# Reshaping a minibinder surface against FlgC

The target is the flagellar basal-body rod protein FlgC, from bacteria.

Target sequence: MDYDSAFQMAASGMSAQRMRMNVIANNIANADSTVSAGGGPYRRRSVVFEAVGRAPRNPVRLDGGRAVGGGVRVAGVVEERNDEKAFTLVYDPGHPQANADGWVLKPNIQVMAEMVNLLDATRAFDANVTMLNNLRQIAAKALEIGRL

Starting design, a 65-residue minibinder: SEDIDELMDAEENEDEDLAEAVAERLGYDVDEVREEMEELGMDPDSPGYFMYFVIFLIYLVKQNA

The two are predicted to dock like this:
């Protein structure tokens, strides 16, 4: 892997994990949102990643059984579309959105699970920042000793 | 809420003073919030520490709403 490819891999990884953190923030902020732009309760969102770079992680030639990985990027942000998974019923007869029997359809979002996902995303973000800083330090050292 | 919007703006602008001011206005002790984050496994030297701090404040607002 040359320097430019490693730099772009670290940068794309940072961007991907920052997007993941933003999606988590939105999930937490909307964990109680019973009405959204789509007409129903907020649906939990998640990021979908895809490989970036040349070959797939498992190239067709497997001499020695090793694969060369590229970077990752966000392929998209998806909502949970299965209503049974997306929502939960909560008994709250005083709620403006309660049905005749006193039940409210709320987002099925476990805030503590989102916080665990946030910690994981933050650690992945930090790893990419560390890689980027190491690559910048290598480039600066190369200029200092005449290696460009 | 307006507090959450303000916290989101603070994160976007990397405005640590604004985020801390919002926390204090809401009655949170910023040092105690940081201690709780670190007990949950957040590294105080993490490059992502501020973003985590803001999102943790949003979590606290949602838990106390």
């Amino acid at each position: 892997m040359d320097y430019d490819s490693a730099f772009q891999m670290a940068a794309s990884g940072m961007s991907a994990q920052r997007m993941r953190m933003n999606v988590i923030a939105n999930n937490i902020a909307n964990a109680d949102s019973t009405v959204s732009a789509g007409g129903g309760p907020y649906r939990r969102r998640s990021v979908v990643f895809e490989a970036v770079g040349r070959a797939p992680r498992n190239p067709v030639r497997l001499d020695g059984g090793r694969a060369v990985g590229g970077g990752v990027r966000v392929a998209g942000v998806v909502e949970e579309r299965n209503d049974e998974k997306a929502f939960t019923l909560v008994y709250d007869p005083g709620h403006p959105q309660a049905n005749a029997d006193g039940w409210v359809l709320k987002p099925n979002i476990q805030v503590m699970a989102e916080m665990v996902n946030l910690l994981d995303a933050t650690r992945a973000f930090d790893a990419n920042v560390t890689m980027l800083n190491n690559l910048r330090q290598i480039a600066a050292k190369a200029l200092e000793i005449g290696r460009l | 809420s307006e507090d959450i919007d303000e916290l989101m703006d603070a994160e976007e602008n990397e405005d640590e003073d604004l985020a801390e001011a919002v926390a204090e206005r809401l009655g949170y002790d910023v040092d105690e919030v940081r201690e709780e984050m670190e007990e949950l496994g957040m590294d105080p030297d993490s490059p992502g520490y501020f973003m985590y701090f803001v999102i943790f404040l949003i979590y606290l607002v949602k838990q106390n709403a």

Every structure and every outcome described here was computed by a structure prediction model, and none has been tested at the bench.

## Helix 1 beside A25 and R18

The first mutant carried M8->L in helix 1 of the binder, and it ranked worse than the starting design, which served as the first parent sequence. In the parent, M8 packed against the target's A25. With leucine there, the model no longer placed the side chain with confidence, so the contact could not be counted on. Both residues are hydrophobic, so the loss probably reflects a difference in shape rather than in polarity. The parent sequence stayed as it was.

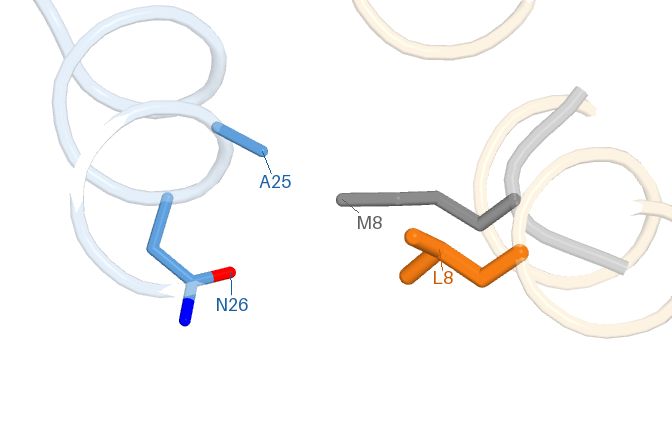
M8->L in close-up, with the old side chain in gray, the new one in orange, and the target's A25 and N26 in blue. In every panel, a dashed line is a polar contact in that particular model; some don't hold up in repeat predictions, and the text doesn't count them.

Next came E11->L, one turn further along helix 1, and the predicted affinity increased by a large margin. E11 had formed a salt bridge with the target's R18, and L11 replaced it with only faint contacts to R18, N22 and A25. Elsewhere, the binder's K62 gained a salt bridge with the target's D32, while M51 lost its packing on N22. The new leucine's own contacts are too thin to explain such a gain; the salt bridge at K62 may be part of the reason. E11->L was carried forward into the parent sequence.

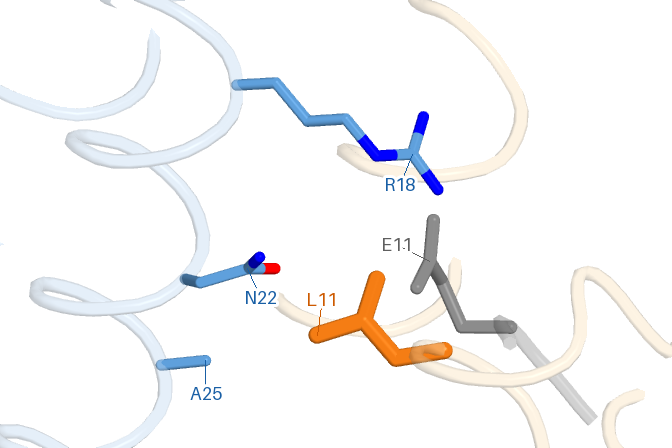
E11->L in close-up, with the target's R18, N22 and A25.

## Around A29, where helix 4 meets helix 1

K62->F, near the end of helix 4, made the design far less likely to bind, by the model. K62 was doing several jobs in the parent: it packed on the target's I28 and A29, its side chain hydrogen-bonded to the backbone of A29, and it paired with the acidic D32. The phenylalanine had no reliably predicted position. A likely reason is that an uncharged ring cannot form a salt bridge with D32. Lysine was kept.

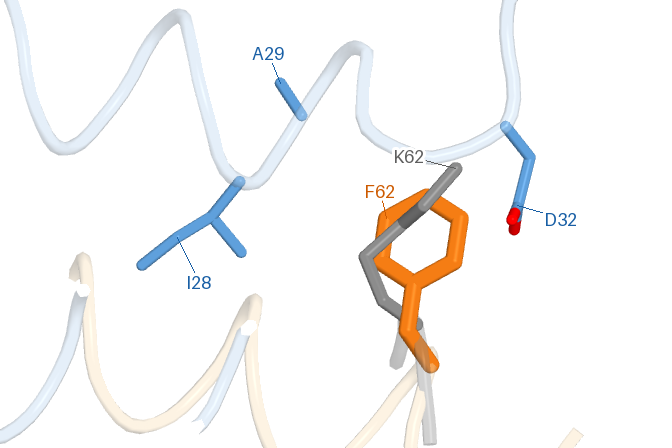
K62->F laid onto the earlier design's pose, with the target's I28, A29 and D32.

The mutation M8->I returned to helix 1, now with L11 in the background, and it was much inferior by the score. M8 had packed on the target's A25. The isoleucine lost that contact and only grazed N26 and A29. Isoleucine is as greasy as methionine but shorter and branched close to the backbone, so it may simply not have reached the same surface. The parent sequence kept M8.

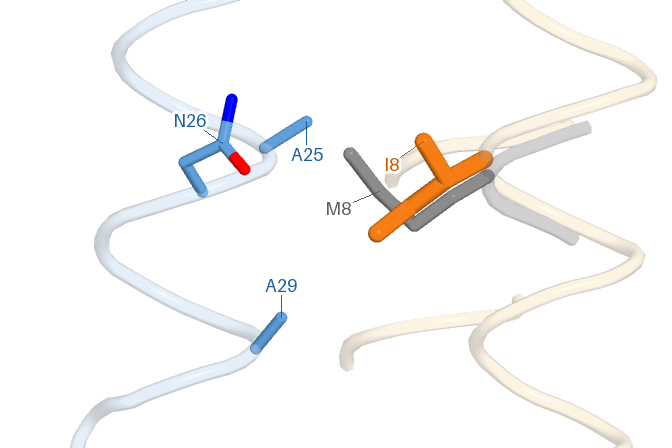
M8->I in close-up, with the target's A25, N26 and A29.

At position 59 in helix 4, Y59->M had a strongly negative predicted effect. Y59 packed on three target residues, V111, M112 and M115, which together form a hydrophobic patch. Methionine is hydrophobic too, yet the model could not settle on a position for it. That suggests greasiness alone is not enough here, and that the aromatic ring matters. The tyrosine stayed.

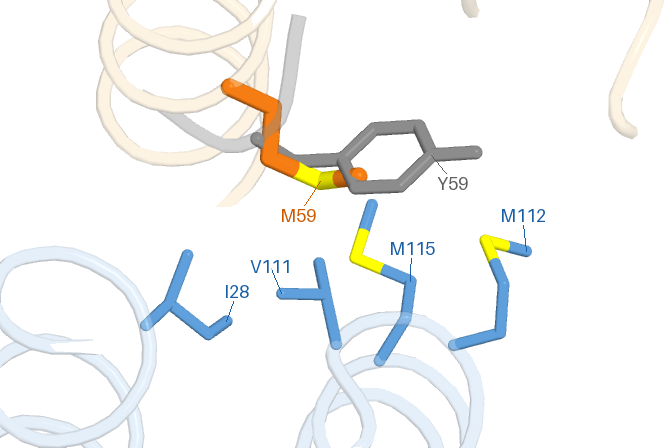
Y59->M in close-up, with the target's I28, V111, M112 and M115.

## Along helix 4, from position 51 to position 62

M51->F, at the start of helix 4, ranked better than the parent sequence, a clear gain though not as large as the one from E11->L. M51 had packed on the target's R18 and M21. F51 kept both contacts and added a third, to F125. In addition, the backbone of the binder's L11 now hydrogen-bonded to R18. The larger aromatic side chain probably helped by covering more of the target. M51->F joined E11->L in the parent sequence.

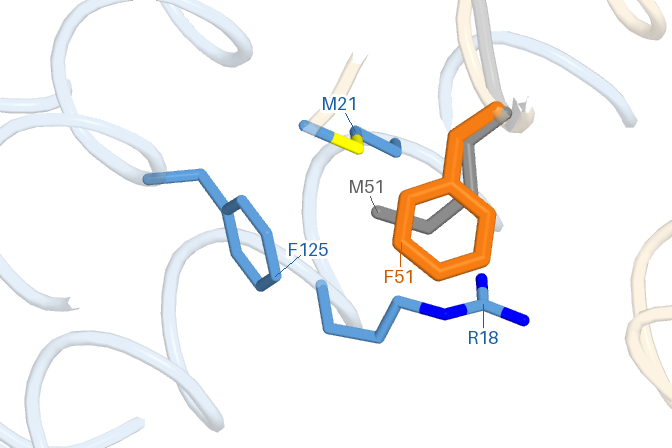
M51->F in close-up, with the target's R18, M21 and F125.

Position 59 was then changed again, this time by Y59->E, and the predicted affinity decreased sharply. The parent's tyrosine still packed on the target's V111, M112 and M115, and the glutamate was given no dependable placement. It lacks the ring, as methionine did, and it also brings a negative charge to a hydrophobic patch that offers it no obvious partner. The parent sequence was unchanged.

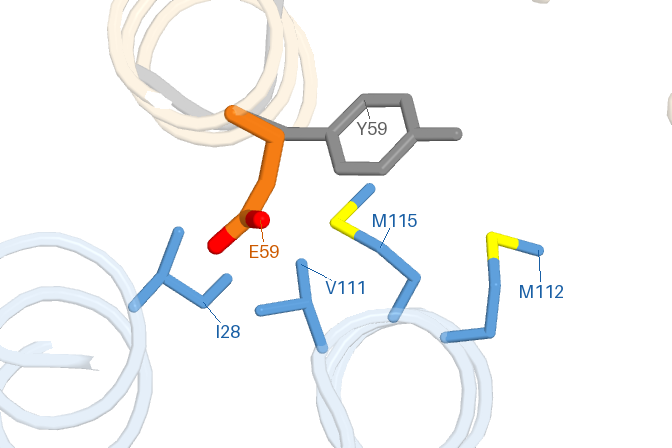
Y59->E laid onto the earlier design's pose, with the target's I28, V111, M112 and M115.

One residue earlier in helix 4, I58->V removed a single carbon from the side chain, and the mutant ranked far worse. I58 packed on the target's I28 and A29, whereas V58 made only marginal contact with them. The binder's M8 also lost its packing on N26, although the backbone of G41 gained a hydrogen bond to R123. The shorter side chain probably left this small hydrophobic contact underfilled. Isoleucine was retained.

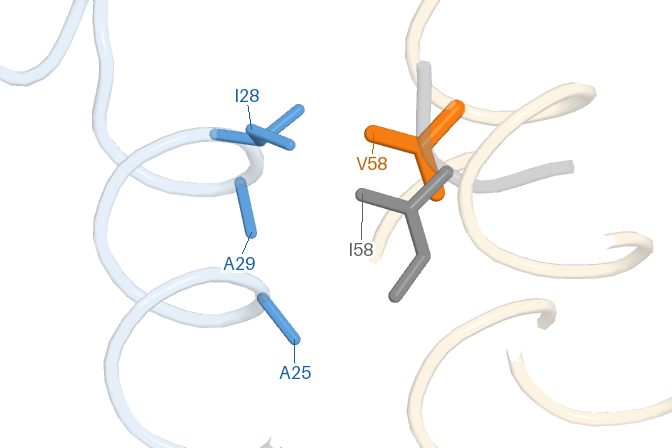
I58->V in close-up, with the target's A25, I28 and A29.

K62->I put a different uncharged residue at the end of helix 4, and by the model this mutant was much less likely to bind. As before, K62 in the parent packed on the target's I28 and A29, hydrogen-bonded through its side chain to the backbone of A29, and formed a salt bridge with D32. The isoleucine's position was not predicted with confidence. Like phenylalanine, it can offer grease but no positive charge for D32, which is the likeliest common thread. K62 remained in place.

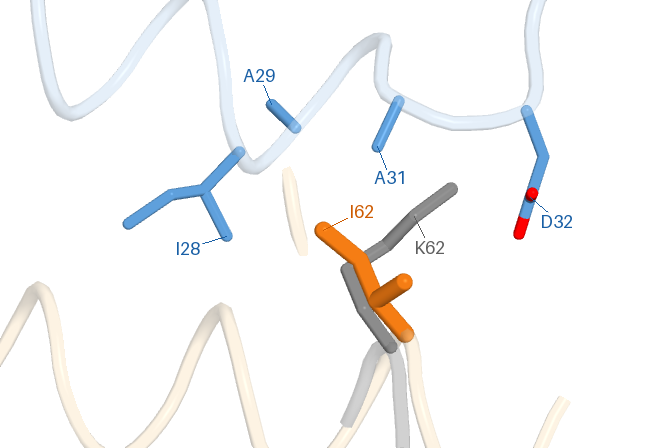
K62->I laid onto the earlier design's pose, with the target's I28, A29, A31 and D32.

Y52->F took only a hydroxyl group away from a helix 4 tyrosine, and it left the predicted affinity about where it was. Y52 packed on the target's L118 and L119. F52 held both and also packed on M115, while the binder's M42 picked up a contact with L119. The ring evidently did the work here in the model, and the hydroxyl seems dispensable. With no improvement to bank, the parent sequence kept its tyrosine.

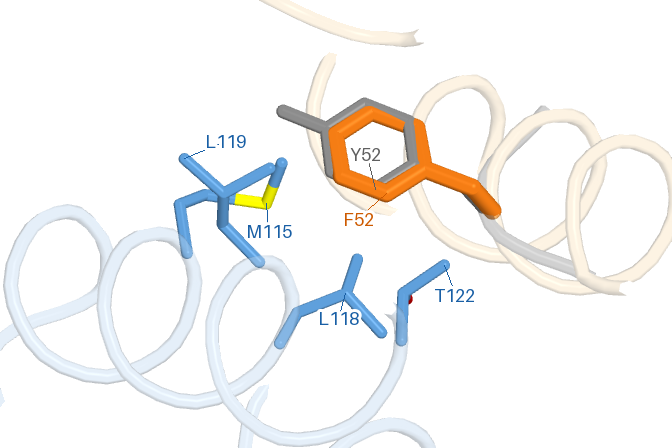
Y52->F in close-up, with the target's M115, L118, L119 and T122.

## Helix 1 and the loop before helix 4

M8->L was tried a second time, now with L11 and F51 in the background, and this time it scored level with the parent sequence. M8 packed on the target's A25 and N26; L8 kept A25 and let N26 go. The same mutation had ranked worse in the starting design, where the leucine had no settled position. Its cost therefore appears to depend on the surrounding sequence, though the contacts don't show why. Methionine was kept.

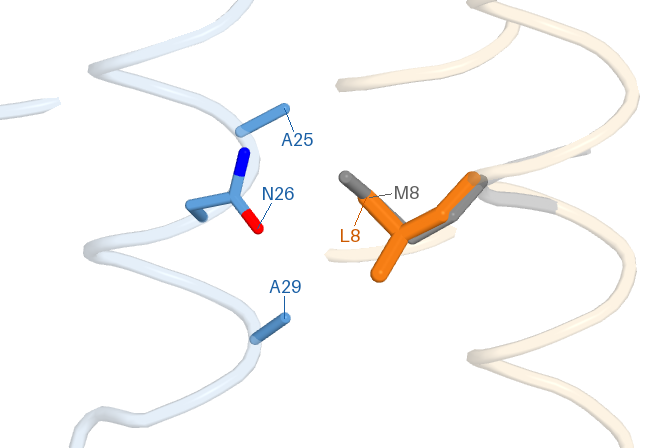
M8->L in close-up, with the target's A25, N26 and A29.

In the loop before helix 4, S46->N was strongly inferior by the score. S46 hydrogen-bonded to the target's acidic D126. Asparagine is also polar and could in principle make such a bond, but the model gave it no trustworthy position. Since the polarity was preserved, the extra bulk is the more likely problem. Serine stayed in the parent sequence.

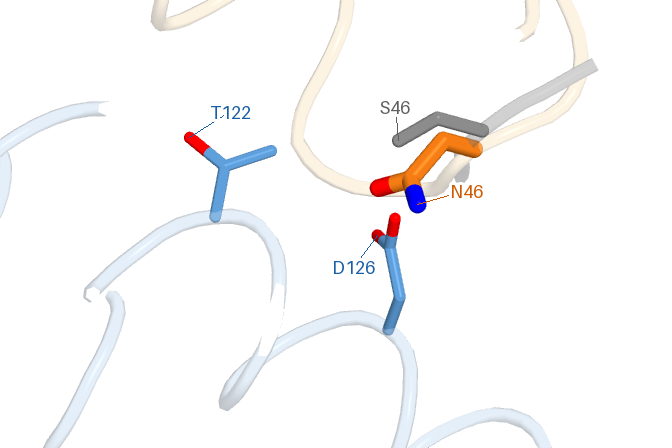
S46->N laid onto the earlier design's pose, with the target's T122 and D126.

## The middle of helix 4 and its flanks

Y52->L had a large negative predicted effect, in contrast to the phenylalanine tried at the same position. Y52 packed on the target's L118 and L119; L52 kept L118, lost L119 and touched T122 instead. The binder's M42 shifted its packing from T122 to L119, and E14 gained a salt bridge with R18. That extra pairing did not rescue the mutant. Because phenylalanine was tolerated and leucine was not, an aromatic ring seems to be what this position needs. The tyrosine was kept.

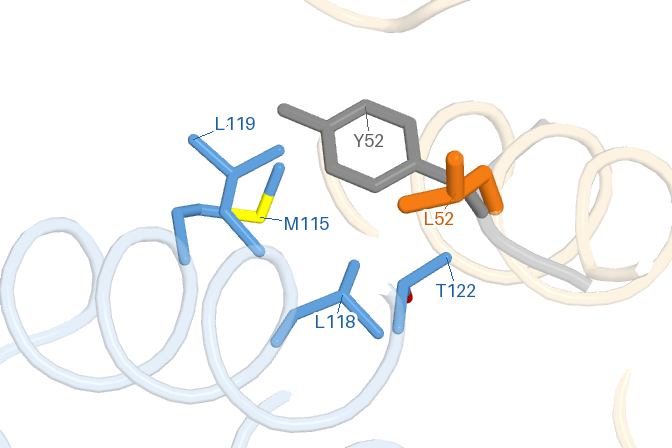
Y52->L in close-up, with the target's M115, L118, L119 and T122.

E14->I, in the loop after helix 1, also ranked far worse than the parent sequence. E14 had only a slight contact with the target's R18, and the isoleucine had no confident placement at all. Losing a negative charge near a positive residue may have hurt, but so faint a contact does not really account for so large a drop. Glutamate was retained, with the reason left open.

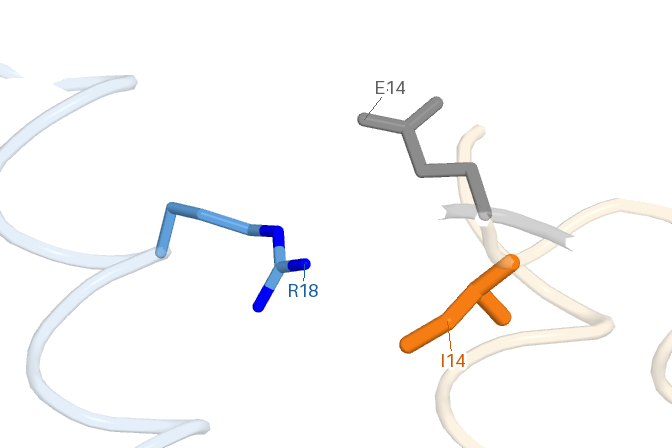
E14->I laid onto the earlier design's pose, with the target's R18.

I55->N placed a polar side chain in the middle of helix 4, and the predicted affinity fell steeply. I55 packed on the target's M21, A25 and L118. N55 kept A25 and L118, lost M21, and gained a side-chain hydrogen bond to the backbone of A25; the backbone of G41 also formed a hydrogen bond to R123. Two added hydrogen bonds did not make up the difference, probably because a polar group is poorly suited to a hydrophobic setting. The parent sequence kept I55.

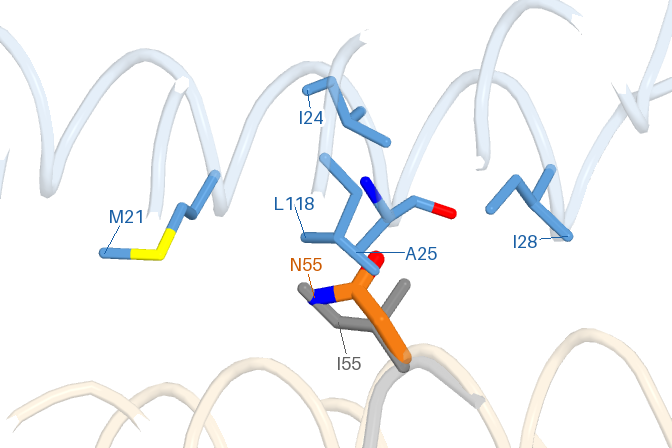
I55->N in close-up, with the target's M21, I24, A25, I28 and L118.

Back in the loop, S46->H was much less likely to bind than its parent, by the model. The hydrogen bond from S46 to the target's D126 was again the contact at stake, and the histidine was not placed reliably. Histidine, like asparagine, is polar but larger than serine, so both results fit a site with little room to spare. S46 was left alone.

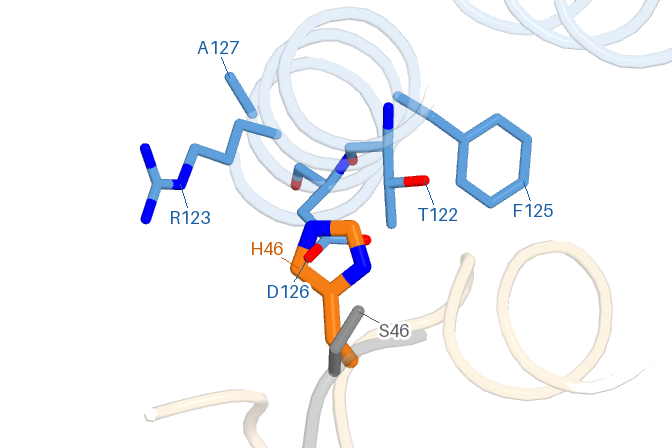
S46->H laid onto the earlier design's pose, with the target's T122, R123, F125, D126 and A127.

F56->H swapped one ring for another in helix 4, and the mutant ranked far below the parent sequence. F56 packed on the target's M115, and H56 hardly made contact with it. Histidine's ring is smaller and much more polar, which is a poor match for a methionine side chain. Being aromatic was evidently not sufficient here. Phenylalanine stayed.

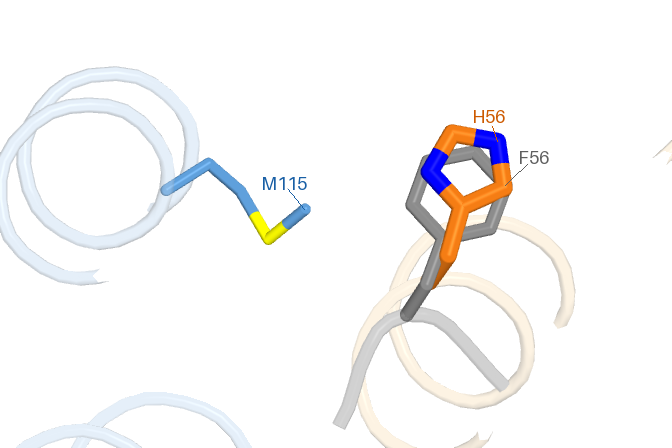
F56->H in close-up, with the target's M115.

F51->Y added a hydroxyl group to the phenylalanine introduced earlier, and the predicted affinity was essentially unchanged. Both residues packed on the same three target residues, R18, M21 and F125. The ring is common to both, and the extra hydroxyl appears neither to help nor to get in the way. F51 was kept in the parent sequence.

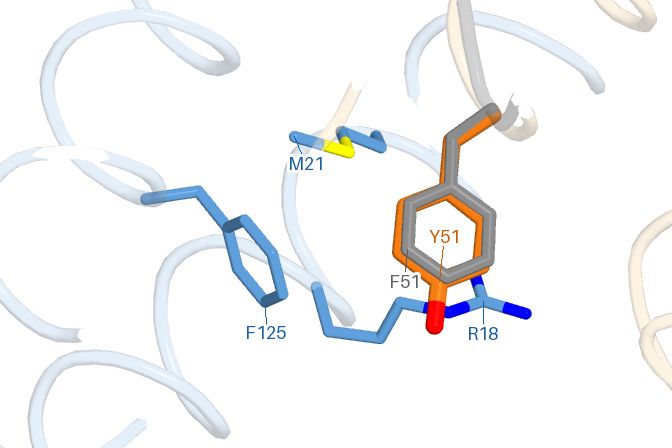
F51->Y in close-up, with the target's R18, M21 and F125.

G48->I, in the loop just before helix 4, had a severe negative effect on predicted binding. The backbone of G48 hydrogen-bonded to the target's D126, and the model had no confident position for the isoleucine. Glycine has no side chain, so a bulky one here probably crowds the close approach of the loop. The glycine remained.

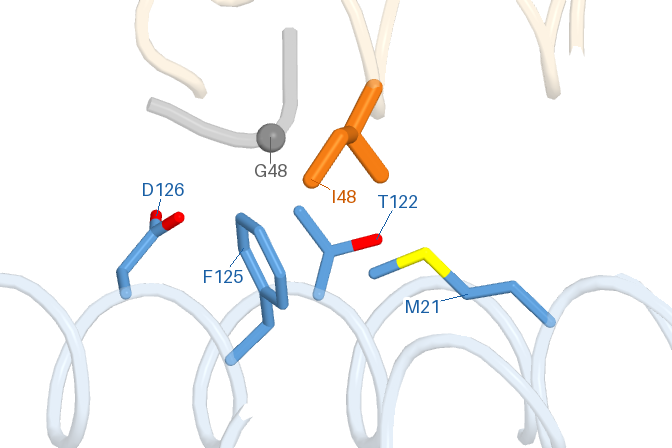
G48->I laid onto the earlier design's pose, with the target's M21, T122, F125 and D126.

## The assembled interface

The best design of the run was therefore the starting sequence with E11->L + M51->F, and it ranked far better than the start.

Best design: SEDIDELMDALENEDEDLAEAVAERLGYDVDEVREEMEELGMDPDSPGYFFYFVIFLIYLVKQNA

Its interface was predicted with confidence. Helix 1 contributes I4, M8 and the backbone of L11. The loop holds the target's T122, D126 and V129 through M42, S46, P47 and G48. Helix 4 supplies the broadest surface, from F51 to K62.

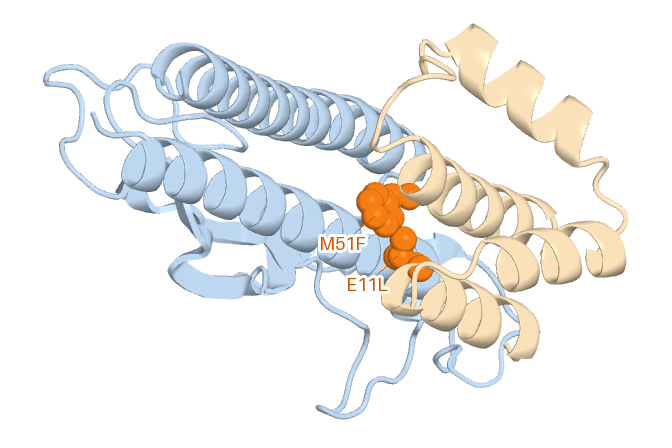
The whole final complex, with the target in pale blue, the binder in pale orange, and the side chains that differ from the start as orange spheres.

## What this target wants from a binder

The predictions favor a mostly hydrophobic helix 4 laid along the target's helices, with a few polar contacts at its edges. Aromatic rings carry much of it. Position 51 favors phenylalanine or tyrosine over methionine, against R18, M21 and F125. Position 52 accepts either of those rings against L118 and L119, but not leucine. Position 59 favors tyrosine over methionine or glutamate against V111, M112 and M115; phenylalanine was not tried there. Position 56 favors phenylalanine, and histidine is best avoided.

Between the rings, positions 55 and 58 favor isoleucine. A polar asparagine at 55 and a slightly smaller valine at 58 were both predicted to be costly. Position 62 calls for lysine, which can pack on I28 and A29 while pairing with D32; both uncharged replacements fared badly.

The loop favors small residues near D126: serine at 46 and glycine at 48. Larger side chains should be avoided at both, even polar ones at 46.

On helix 1, position 8 favors methionine. Leucine was worse in one background and equal in another, and isoleucine was far worse. Position 11 favors leucine over glutamate, although its direct contacts don't explain why. Glutamate at 14 is worth keeping for now, on the strength of a single unexplained result. The roles of I4, M42 and P47 rest on predicted contacts alone, since none of them was mutated.